Designing a minibinder against ExbD/TolR

The target is an ExbD/TolR biopolymer transport protein from Nannocystis, and the sequence used may cover only one domain of it. The site combines a loop, part of a helix and a nearby strand, with another helix at its margin.

Target sequence: MLAGMPRPRALLLGLWLPLLACDSKAVEAQTAHIQALEGRLQRVEAEAAALTARVKLLEDERLRQPPPQPPAGAAANIVVEVTADGLRVGDETVDLDRFQALLRERLVARPDLSLHVKADTSVEYARVIEVMDRAKAAGVAKIAMVADPALKR

Starting binder, 82 residues: MEELLDAILDAYFVSENSRYNRAQARKNFLRGVEAYKSGESAEEVMRKFRDFRRAFVKYFPEFDLAFDDLEELLERVIRELQ

Structure prediction before any mutation:
């Protein structure tokens, strides 16, 4: 039960108050609506700022990462010595399967790897072609012969 | 015949890095001549030499013109041996 008339003079003056109360109530409703929209906008802005900060952090992390480094000993070229008995890469004697695997490993670090082939003139051409076929199968794009100045004819 | 063979090879295989390739081209040319002397047909000798050329040029296309001259010489040598 509403308290009836604790201030009757305020109600008599209230003939104009319904008009003011109607306007005041509408202004309060608009103000509350504006404040609710402002709160929602502030939350959206905070979320956007947090996402922007995360994007910048991830970008800074990506730019600070050093470029991938090739493994130690991964040269821009590889020299293979072809003999009748086998293949030699550096100090290691390899068969064709190991040679192909070695090239694939090096190509991961250096896709532009060049293969230099050294063969005595006594080595049959079929052996050298087999080496070159395996190198092409491994993905080597550049193959060249390397001369020994003492080799003639 | 070997003087003309060597003249052709020297005209096309001029780099120090072509020394292996020159030697293999020379060896396989002479192998063809010996195969004919041993009883292989001219057709079979030329077929084998053209097979060698195809494998060679696959990796060393810069020497394709050399093999035009080498094939012509090999055909001439075989004809003179008939």
């Amino acid at each position: 039960m509403l308290a009836g008339m604790p201030r009757p003079r305020a109600l008599l003056l209230g003939l104009w108050l319904p008009l003011l109360a109607c306007d005041s109530k509408a202004v309060e409703a608009q103000t509350a609506h504006i404040q609710a929209l402002e709160g929602r906008l502030q939350r959206v802005e905070a979320e956007a700022a947090a996402l922007t900060a995360r994007v910048k952090l991830l970008e800074d992390e990506r730019l600070r990462q050093p470029p991938p480094q090739p493994p130690a000993g991964a040269a821009a070229n590889i020299v293979v010595e072809v003999t009748a008995d086998g293949l030699r890469v550096g100090d290691e004697t390899v068969d064709l399967d190991r040679f192909q695997a070695l090239l694939r490993e090096r190509l991961v670090a250096r896709p532009d790897l060049s293969l230099h082939v050294k063969a005595d003139t006594s080595v049959e051409y079929a052996r050298v072609i087999e080496v070159m076929d395996r190198a092409k199968a491994a993905g080597v794009a550049k193959i060249a012969m390397v001369a020994d100045p003492a080799l003639k004819r | 015949m070997e003087e003309l063979l060597d003249a052709i090879l020297d005209a096309y295989f001029v780099s120090e890095n072509s020394r292996y390739n020159r030697a293999q081209a020379r060896k396989n040319f002479l192998r063809g001549v010996e195969a004919y002397k041993s009883g292989e047909s001219a057709e079979e000798v030329m077929r084998k030499f053209r097979d060698f050329r195809r494998a060679f040029v696959k990796y060393f296309p810069e020497f394709d013109l050399a093999f035009d001259d080498l094939e012509e010489l090999l055909e001439r040598v075989i004809r003179e041996l008939q």

The target's loop runs from Ala119 to Glu124, the adjoining helix carries Tyr125, Ile129, Met132, Asp133 and Lys136, and the strand carries Met145. The binder faces them mainly with its second and third helices.

Structures and outcomes here are all computed, not measured, with each effect found by comparing scores for modelled interfaces. Each variant is made from the best design so far, the parent, and its replacements carry forward only if it proves superior.

What happens when binder Lys58 changes to Tyr?

Prediction: The variant is far inferior by the score. Lys58, on the third helix, forms a salt bridge with the target's Asp133. Tyrosine has no positive charge to offer that carboxylate, which may be why the model can no longer place the binder reliably.

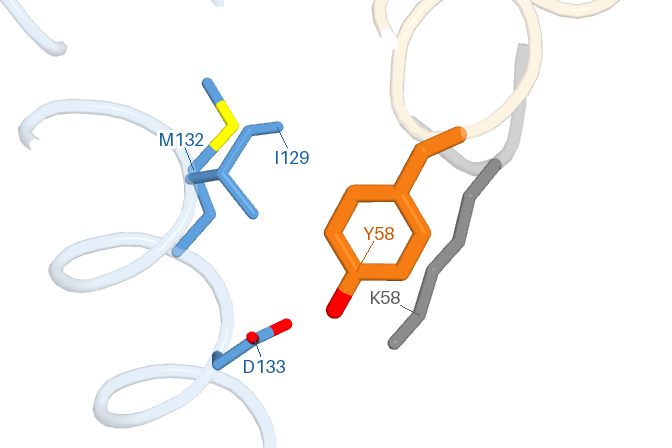
Lys58 to Tyr, with the old side chain gray, the new one orange, and target Ile129, Met132 and Asp133 blue. Throughout, dashed lines are the polar contacts of just the one model drawn; only those that persist from model to model count as bonds in the text.

How does the binder fare with Asp6 to Pro, Phe56 to Lys and Phe60 to Ala?

Prediction: It is expected to bind much more weakly, and its position becomes uncertain. In the parent, Phe56 rests on target Tyr125, while Phe60, in the loop after the third helix, lies against target Tyr125, Met132 and Met145. A charge and a methyl group are probably poor substitutes on this greasy surface. Asp6 has no steady contact, but proline could disturb the first helix, so the cause cannot be singled out.

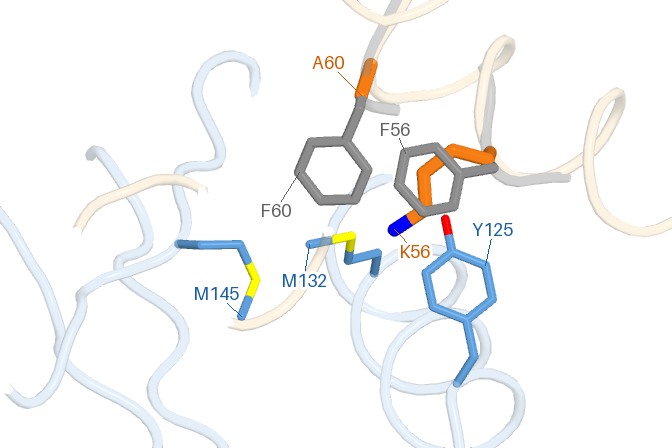
Phe60 to Ala and Phe56 to Lys beside target Tyr125, Met132 and Met145.

What follows from Glu16 to Val, Tyr20 to His and Ala23 to Leu?

Prediction: The combination is predicted to be very harmful, leaving no dependable arrangement of the complex. All three sit on the second helix. Tyr20 nestles against the target's loop, Tyr125, Val128 and Met145, and hydrogen bonds to the target backbone from Val123 to Tyr125. The smaller histidine may fill that space poorly. Leucine might also crowd target Thr121, where Ala23 rests, whereas Glu16 only grazes target Ala147.

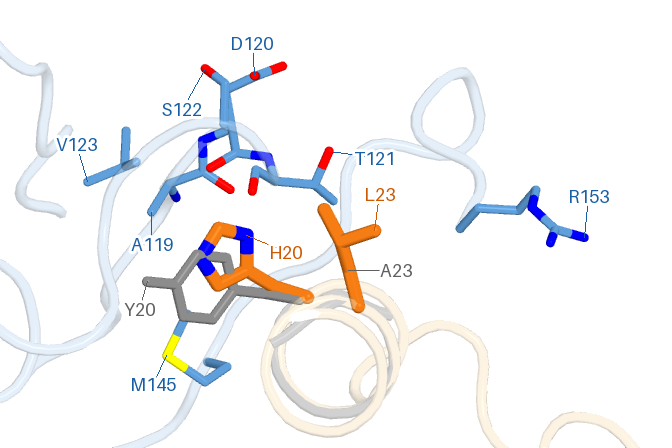
Tyr20 to His and Ala23 to Leu with target Ala119 to Val123 and Met145.

And Tyr20 to Arg alone?

Prediction: By the score this variant is far inferior, and the model finds no convincing placement for it. Arginine is long and can donate hydrogen bonds, but it is flexible and charged. The result suggests that the space beside the target's loop suits a rigid, neutral ring that can both pack and hydrogen bond.

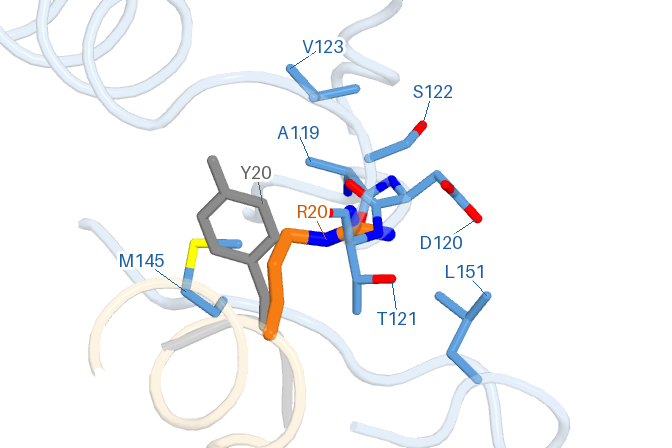
Tyr20 to Arg with target Ala119 to Val123, Met145 and Leu151.

What is the effect of Asn21 to Ile, Tyr59 to Lys and Phe60 to Trp?

Prediction: Modelled binding is much weaker, with no trustworthy pose. Tyr59, on the third helix, lies across target Ile129, Met132, Asp133 and Lys136 and hydrogen bonds to Asp133. Lysine could pair with that aspartate but lacks the ring's broad face. Tryptophan may be too bulky for Phe60's place by the target's methionines, and Asn21 only brushes target Tyr125 and Met145. Any of the three could contribute.

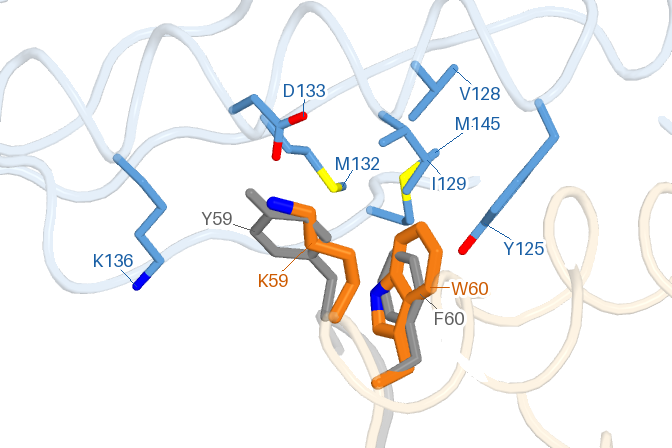
Tyr59 to Lys and Phe60 to Trp with target Tyr125, Ile129, Met132, Asp133 and Met145.

How do Tyr36 to Phe, Ala55 to Lys and Phe56 to Met compare with the parent?

Prediction: This variant is superior by the score and becomes the parent. On the third helix, Ala55 hardly reaches the target, whereas Lys55 lies against target Ile129, plausibly using the hydrocarbon part of its side chain. Met56 keeps the nonpolar contact with target Tyr125, so a ring is not essential there. Position 36 has no steady contact either way. The longer reach at 55 is an attractive explanation, but it is not tested alone.

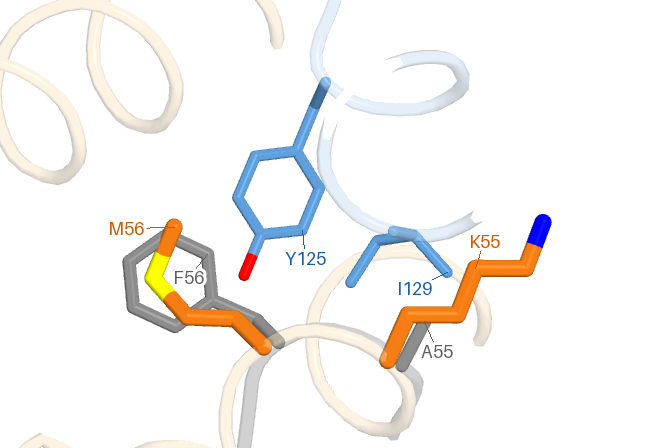
Ala55 to Lys and Phe56 to Met beside target Tyr125 and Ile129.

What does Arg19 to Tyr do?

Prediction: The replacement is predicted to be very harmful, and the binder loses any well-defined placement. Arg19, on the second helix, only skims target Thr121 and Arg153. Such light contacts do not explain so large an effect.

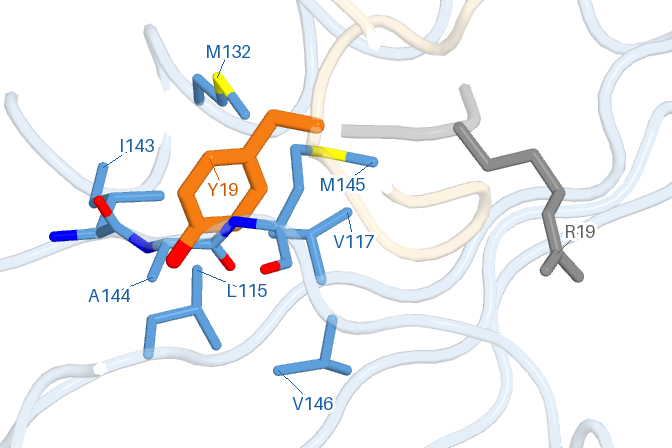
Arg19 to Tyr with target residues including Met132, Ile143, Met145 and Val146.

What comes of Ile8 to His, Phe52 to Val and Tyr59 to Trp?

Prediction: The variant is expected to bind far more weakly. The pose shifts, and Val52, on the third helix, scarcely reaches the target Tyr125 against which Phe52 sits. Trp59 covers much the same target surface as tyrosine and still hydrogen bonds to the Asp133 side chain, though no longer to its backbone. Position 8 stays off the interface. Lost bulk at 52 is a plausible cause, although histidine could also unsettle the binder's fold.

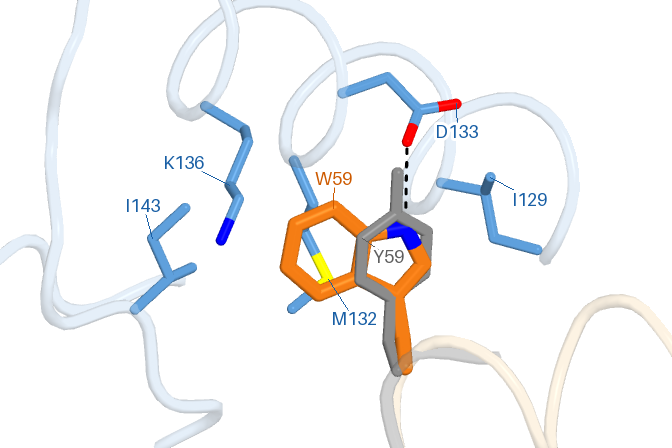
Tyr59 to Trp with target Ile129, Met132, Asp133, Lys136 and Ile143.

How does Asp64 to Glu fare?

Prediction: It is predicted to be helpful, and the variant becomes the parent. Neither residue, on the fourth helix, makes steady contact with the target. The pose nevertheless shifts: binder Gln24 settles against target Glu124, and binder Asn28 and Lys55 against target Tyr125, while Tyr20 stops packing on that ring. The benefit appears indirect, perhaps reflecting glutamate's greater preference for helices.

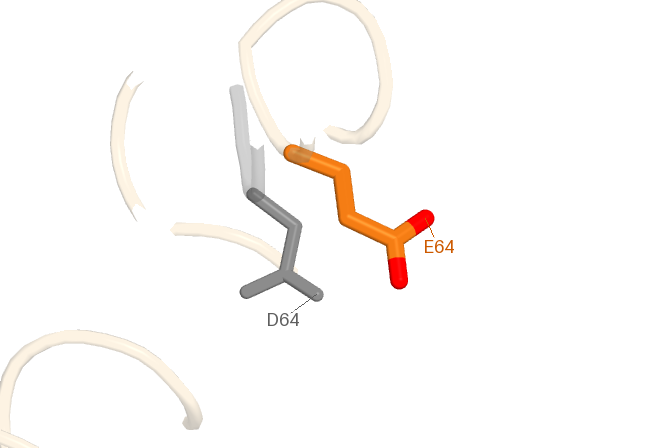
Asp64 to Glu, with no target residue near enough to draw.

What about Leu4 to Gln?

Prediction: This variant scores as far inferior and cannot be positioned with confidence. Leu4, on the first helix, only grazes target Val44 and Glu45, which hardly accounts for the loss. A polar side chain here may instead loosen the packing of the binder's own helices.

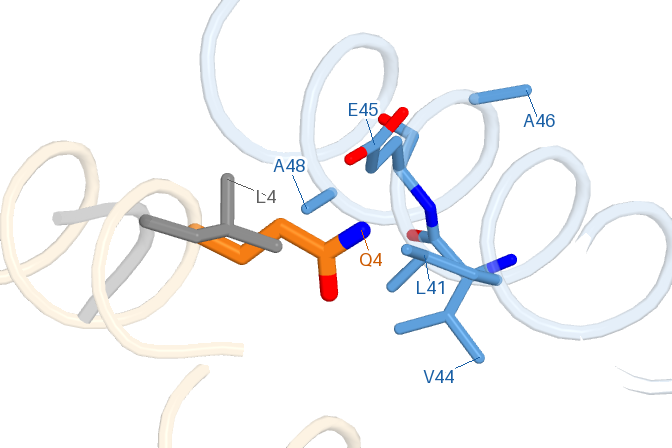
Leu4 to Gln near target Leu41, Val44, Glu45 and Ala48.

What results from Leu4 to Trp, Ala11 to Leu and Asn17 to His?

Prediction: Together they are predicted to be harmless but no improvement, so the parent stays. As the pose shifts, positions 4 and 11 lose their faint contacts with the target's marginal helix, suggesting that these matter little. Like Asn17, His17 on the second helix hydrogen bonds to the backbone of target Ala147. It rests on that residue instead of target Val146, and binder Glu16 now lies against Ala147 too.

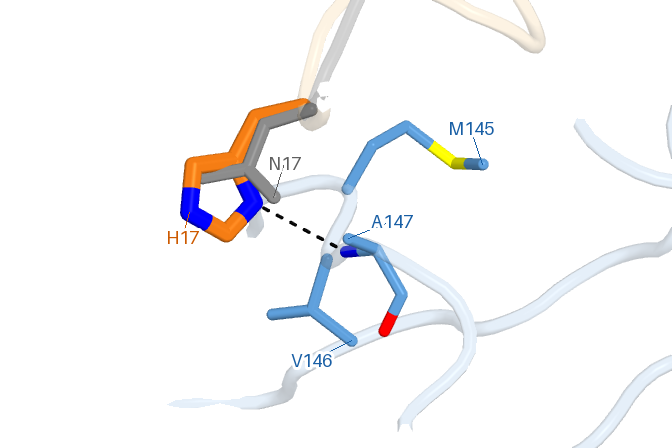
Asn17 to His beside target Met145, Val146 and Ala147.

How do Arg19 to Glu, Asn21 to Phe and Tyr59 to Arg work out?

Prediction: Computed binding is much weaker. In a shifted pose, Glu19 trades contact with target Thr121 for a salt bridge to target Lys152, Phe21 packs against target Met145, and Arg59 pairs with target Asp133. However, Arg59 no longer covers target Met132 and Lys136, and binder Lys58 loses its own bridge to Asp133. The new charge pairs apparently cannot make up for what is lost.

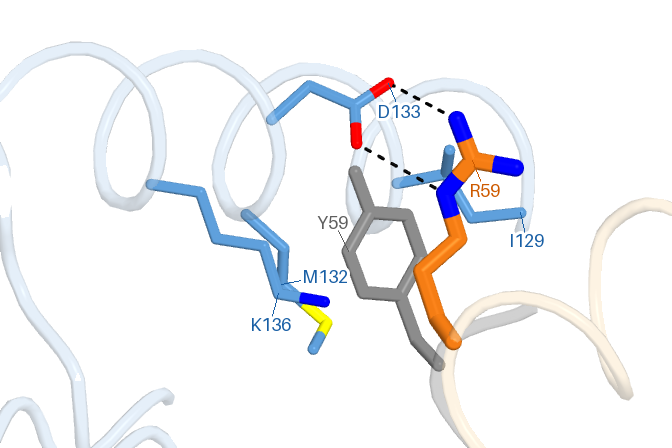
Tyr59 to Arg with target Ile129, Met132, Asp133 and Lys136.

What is the effect of Arg76 to Lys?

Prediction: The score is about level, and the parent is retained. Arg76, on the fourth helix, has no steady target contact. Lys76 touches target Arg40, bringing like charges together, and any gain from packing may be offset by repulsion.

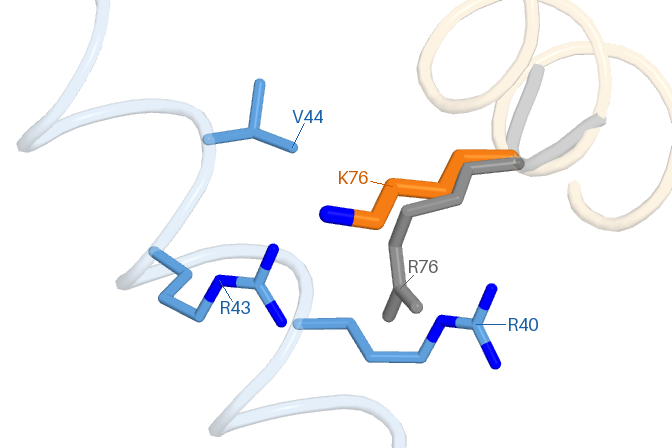
Arg76 to Lys near target Arg40, Arg43 and Val44.

What happens with Tyr20 to Met, Arg31 to Gln and Phe52 to Ile?

Prediction: The set is predicted to be very harmful, and no reliable complex emerges. Methionine lacks the ring and hydroxyl of Tyr20 beside the target's loop. Glutamine cannot reproduce the salt bridge from Arg31, on the second helix, to target Glu124. Isoleucine offers target Tyr125 less surface than Phe52 does. The loss fits the earlier results at 20 and 52, but cannot be apportioned.

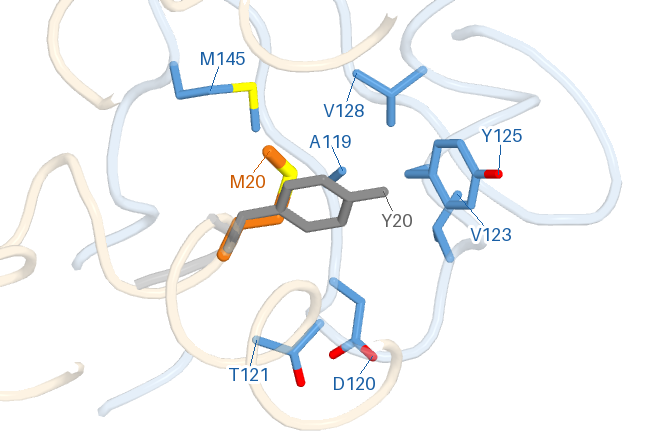
Tyr20 to Met with target Ala119, Thr121, Val123, Tyr125, Val128 and Met145.

How does the binder respond to Glu16 to Asp, Ala23 to Gly and Lys55 to Arg?

Prediction: It is expected to bind about as tightly as the parent, which stays. The shorter Asp16 loses the parent's salt bridge to target Lys152, and Gly23 gives up contact with target Thr121. Arg55 lies on target Tyr125 just as lysine does. The lost contacts seem dispensable, at least in this combination, and either long side chain appears to serve at 55.

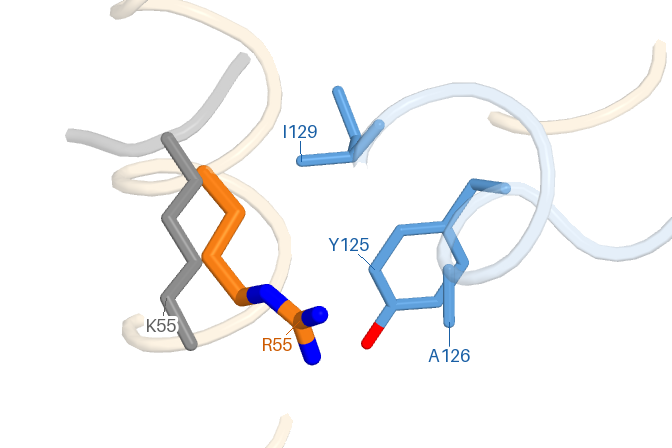
Lys55 to Arg beside target Tyr125, Ala126 and Ile129.

What follows from Asn17 to Glu, Phe29 to Val and Asp68 to Ser?

Prediction: The variant is predicted to bind more tightly and becomes the parent. Glu17 gives up asparagine's hydrogen bond to the target Ala147 backbone and its packing on target Val146, only brushing the target. Positions 29 and 68, on the second and fourth helices, have no steady contact before or after. Meanwhile binder Lys55 and Met56 both gain contact with target Ile129. Better seating of the third helix may explain the gain, though no single replacement can be credited.

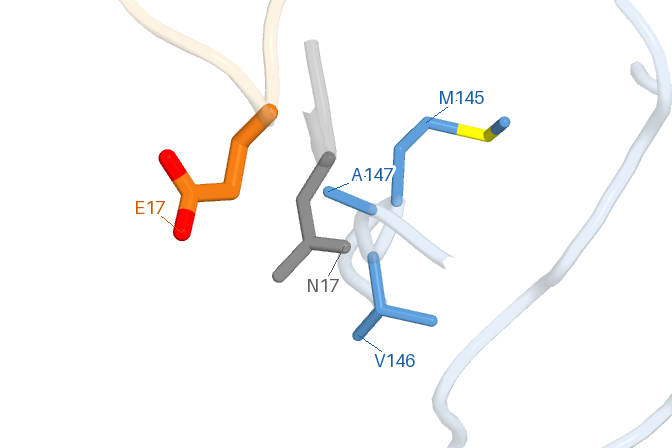
Asn17 to Glu beside target Met145, Val146 and Ala147.

What do Glu17 to Phe, Phe52 to Ala and Lys58 to Ser do?

Prediction: By the score, the result is far inferior. Phe17 gains packing on target Ala147, but Ala52 no longer reaches target Tyr125, and Ser58 loses the bridge to target Asp133. The pose shifts, with binder Lys55 leaving Tyr125 to take over that bridge and binder Tyr59 coming off target Ile129. Binder Tyr20 and Asn21 pick up contacts with Tyr125, yet these seem not to repay the third helix's losses.

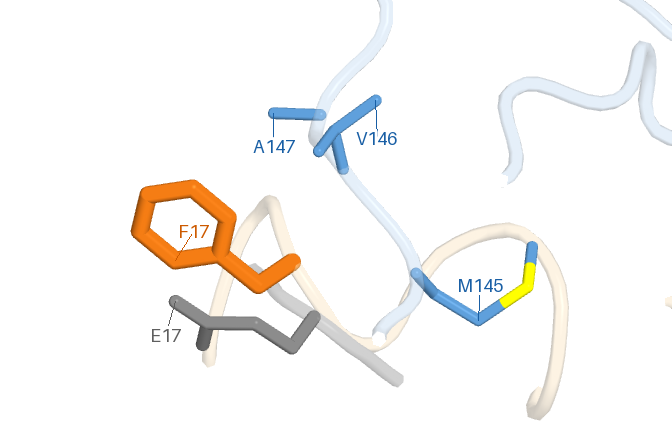
Glu17 to Phe beside target Met145, Val146 and Ala147.

How do Lys27 to Glu, Phe52 to Leu and Tyr59 to Ala fare?

Prediction: The model expects much weaker binding. Glu27, on the second helix, reverses the charge that pairs with target Glu124 and loses contact. Ala59 touches only target Met132, without tyrosine's hydrogen bonds, while Leu52 still meets target Tyr125. In the shifted pose, binder Asn28 and Lys55 leave Tyr125 as Tyr20 and Asn21 engage it, and Lys58 parts from target Asp133. The changes at 27 and 59 are the likelier causes.

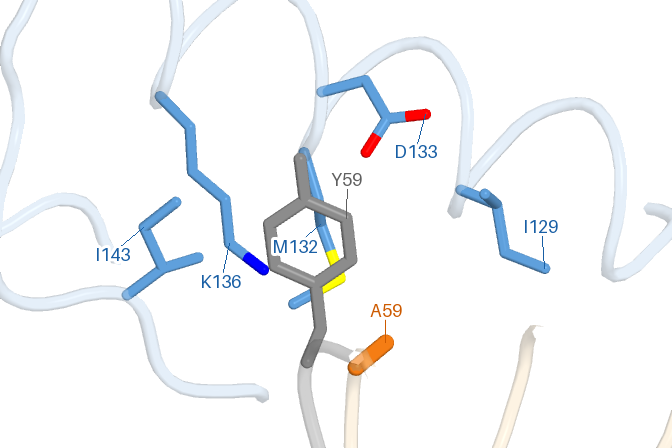
Tyr59 to Ala with target Ile129, Met132, Asp133, Lys136 and Ile143.

The best design overall carries Asn17 to Glu, Phe29 to Val, Tyr36 to Phe, Ala55 to Lys, Phe56 to Met, Asp64 to Glu and Asp68 to Ser. It is far superior to the start by the score, and its interface is modelled with confidence.

Final sequence: MEELLDAILDAYFVSEESRYNRAQARKNVLRGVEAFKSGESAEEVMRKFRDFRRKMVKYFPEFELAFSDLEELLERVIRELQ

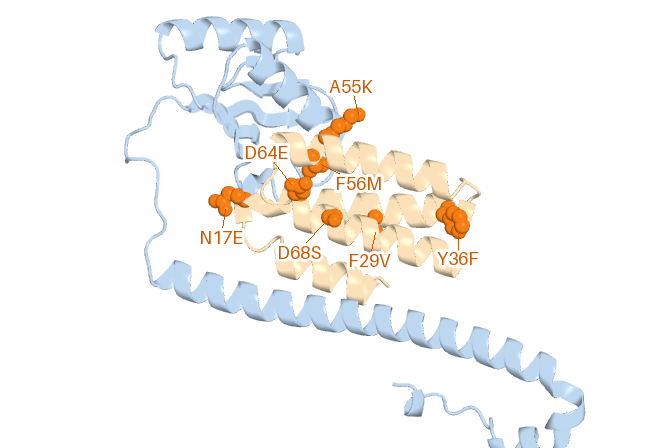
The final complex, with the target pale blue, the binder pale orange and side chains that differ from the start as orange spheres.

For this target, the predictions favor two binder tyrosines that combine packing with hydrogen bonds: Tyr20 against the target's loop and Tyr59 across its helix at Asp133. Around target Tyr125 and Ile129, they favor a large ring at binder position 52, a long side chain such as lysine at 55 and a nonpolar one such as methionine at 56, with Phe60 covering the target's methionines. Positive charges suit the acidic edges, with binder Lys58 facing target Asp133 and binder Lys27 and Arg31 facing target Glu124.

The predictions argue against replacing either tyrosine, shrinking Phe52 or removing those charges, although among these positions only 20 and 58 are tested singly. They also disfavor glutamine at binder position 4 and tyrosine at 19, for reasons the contacts leave unclear.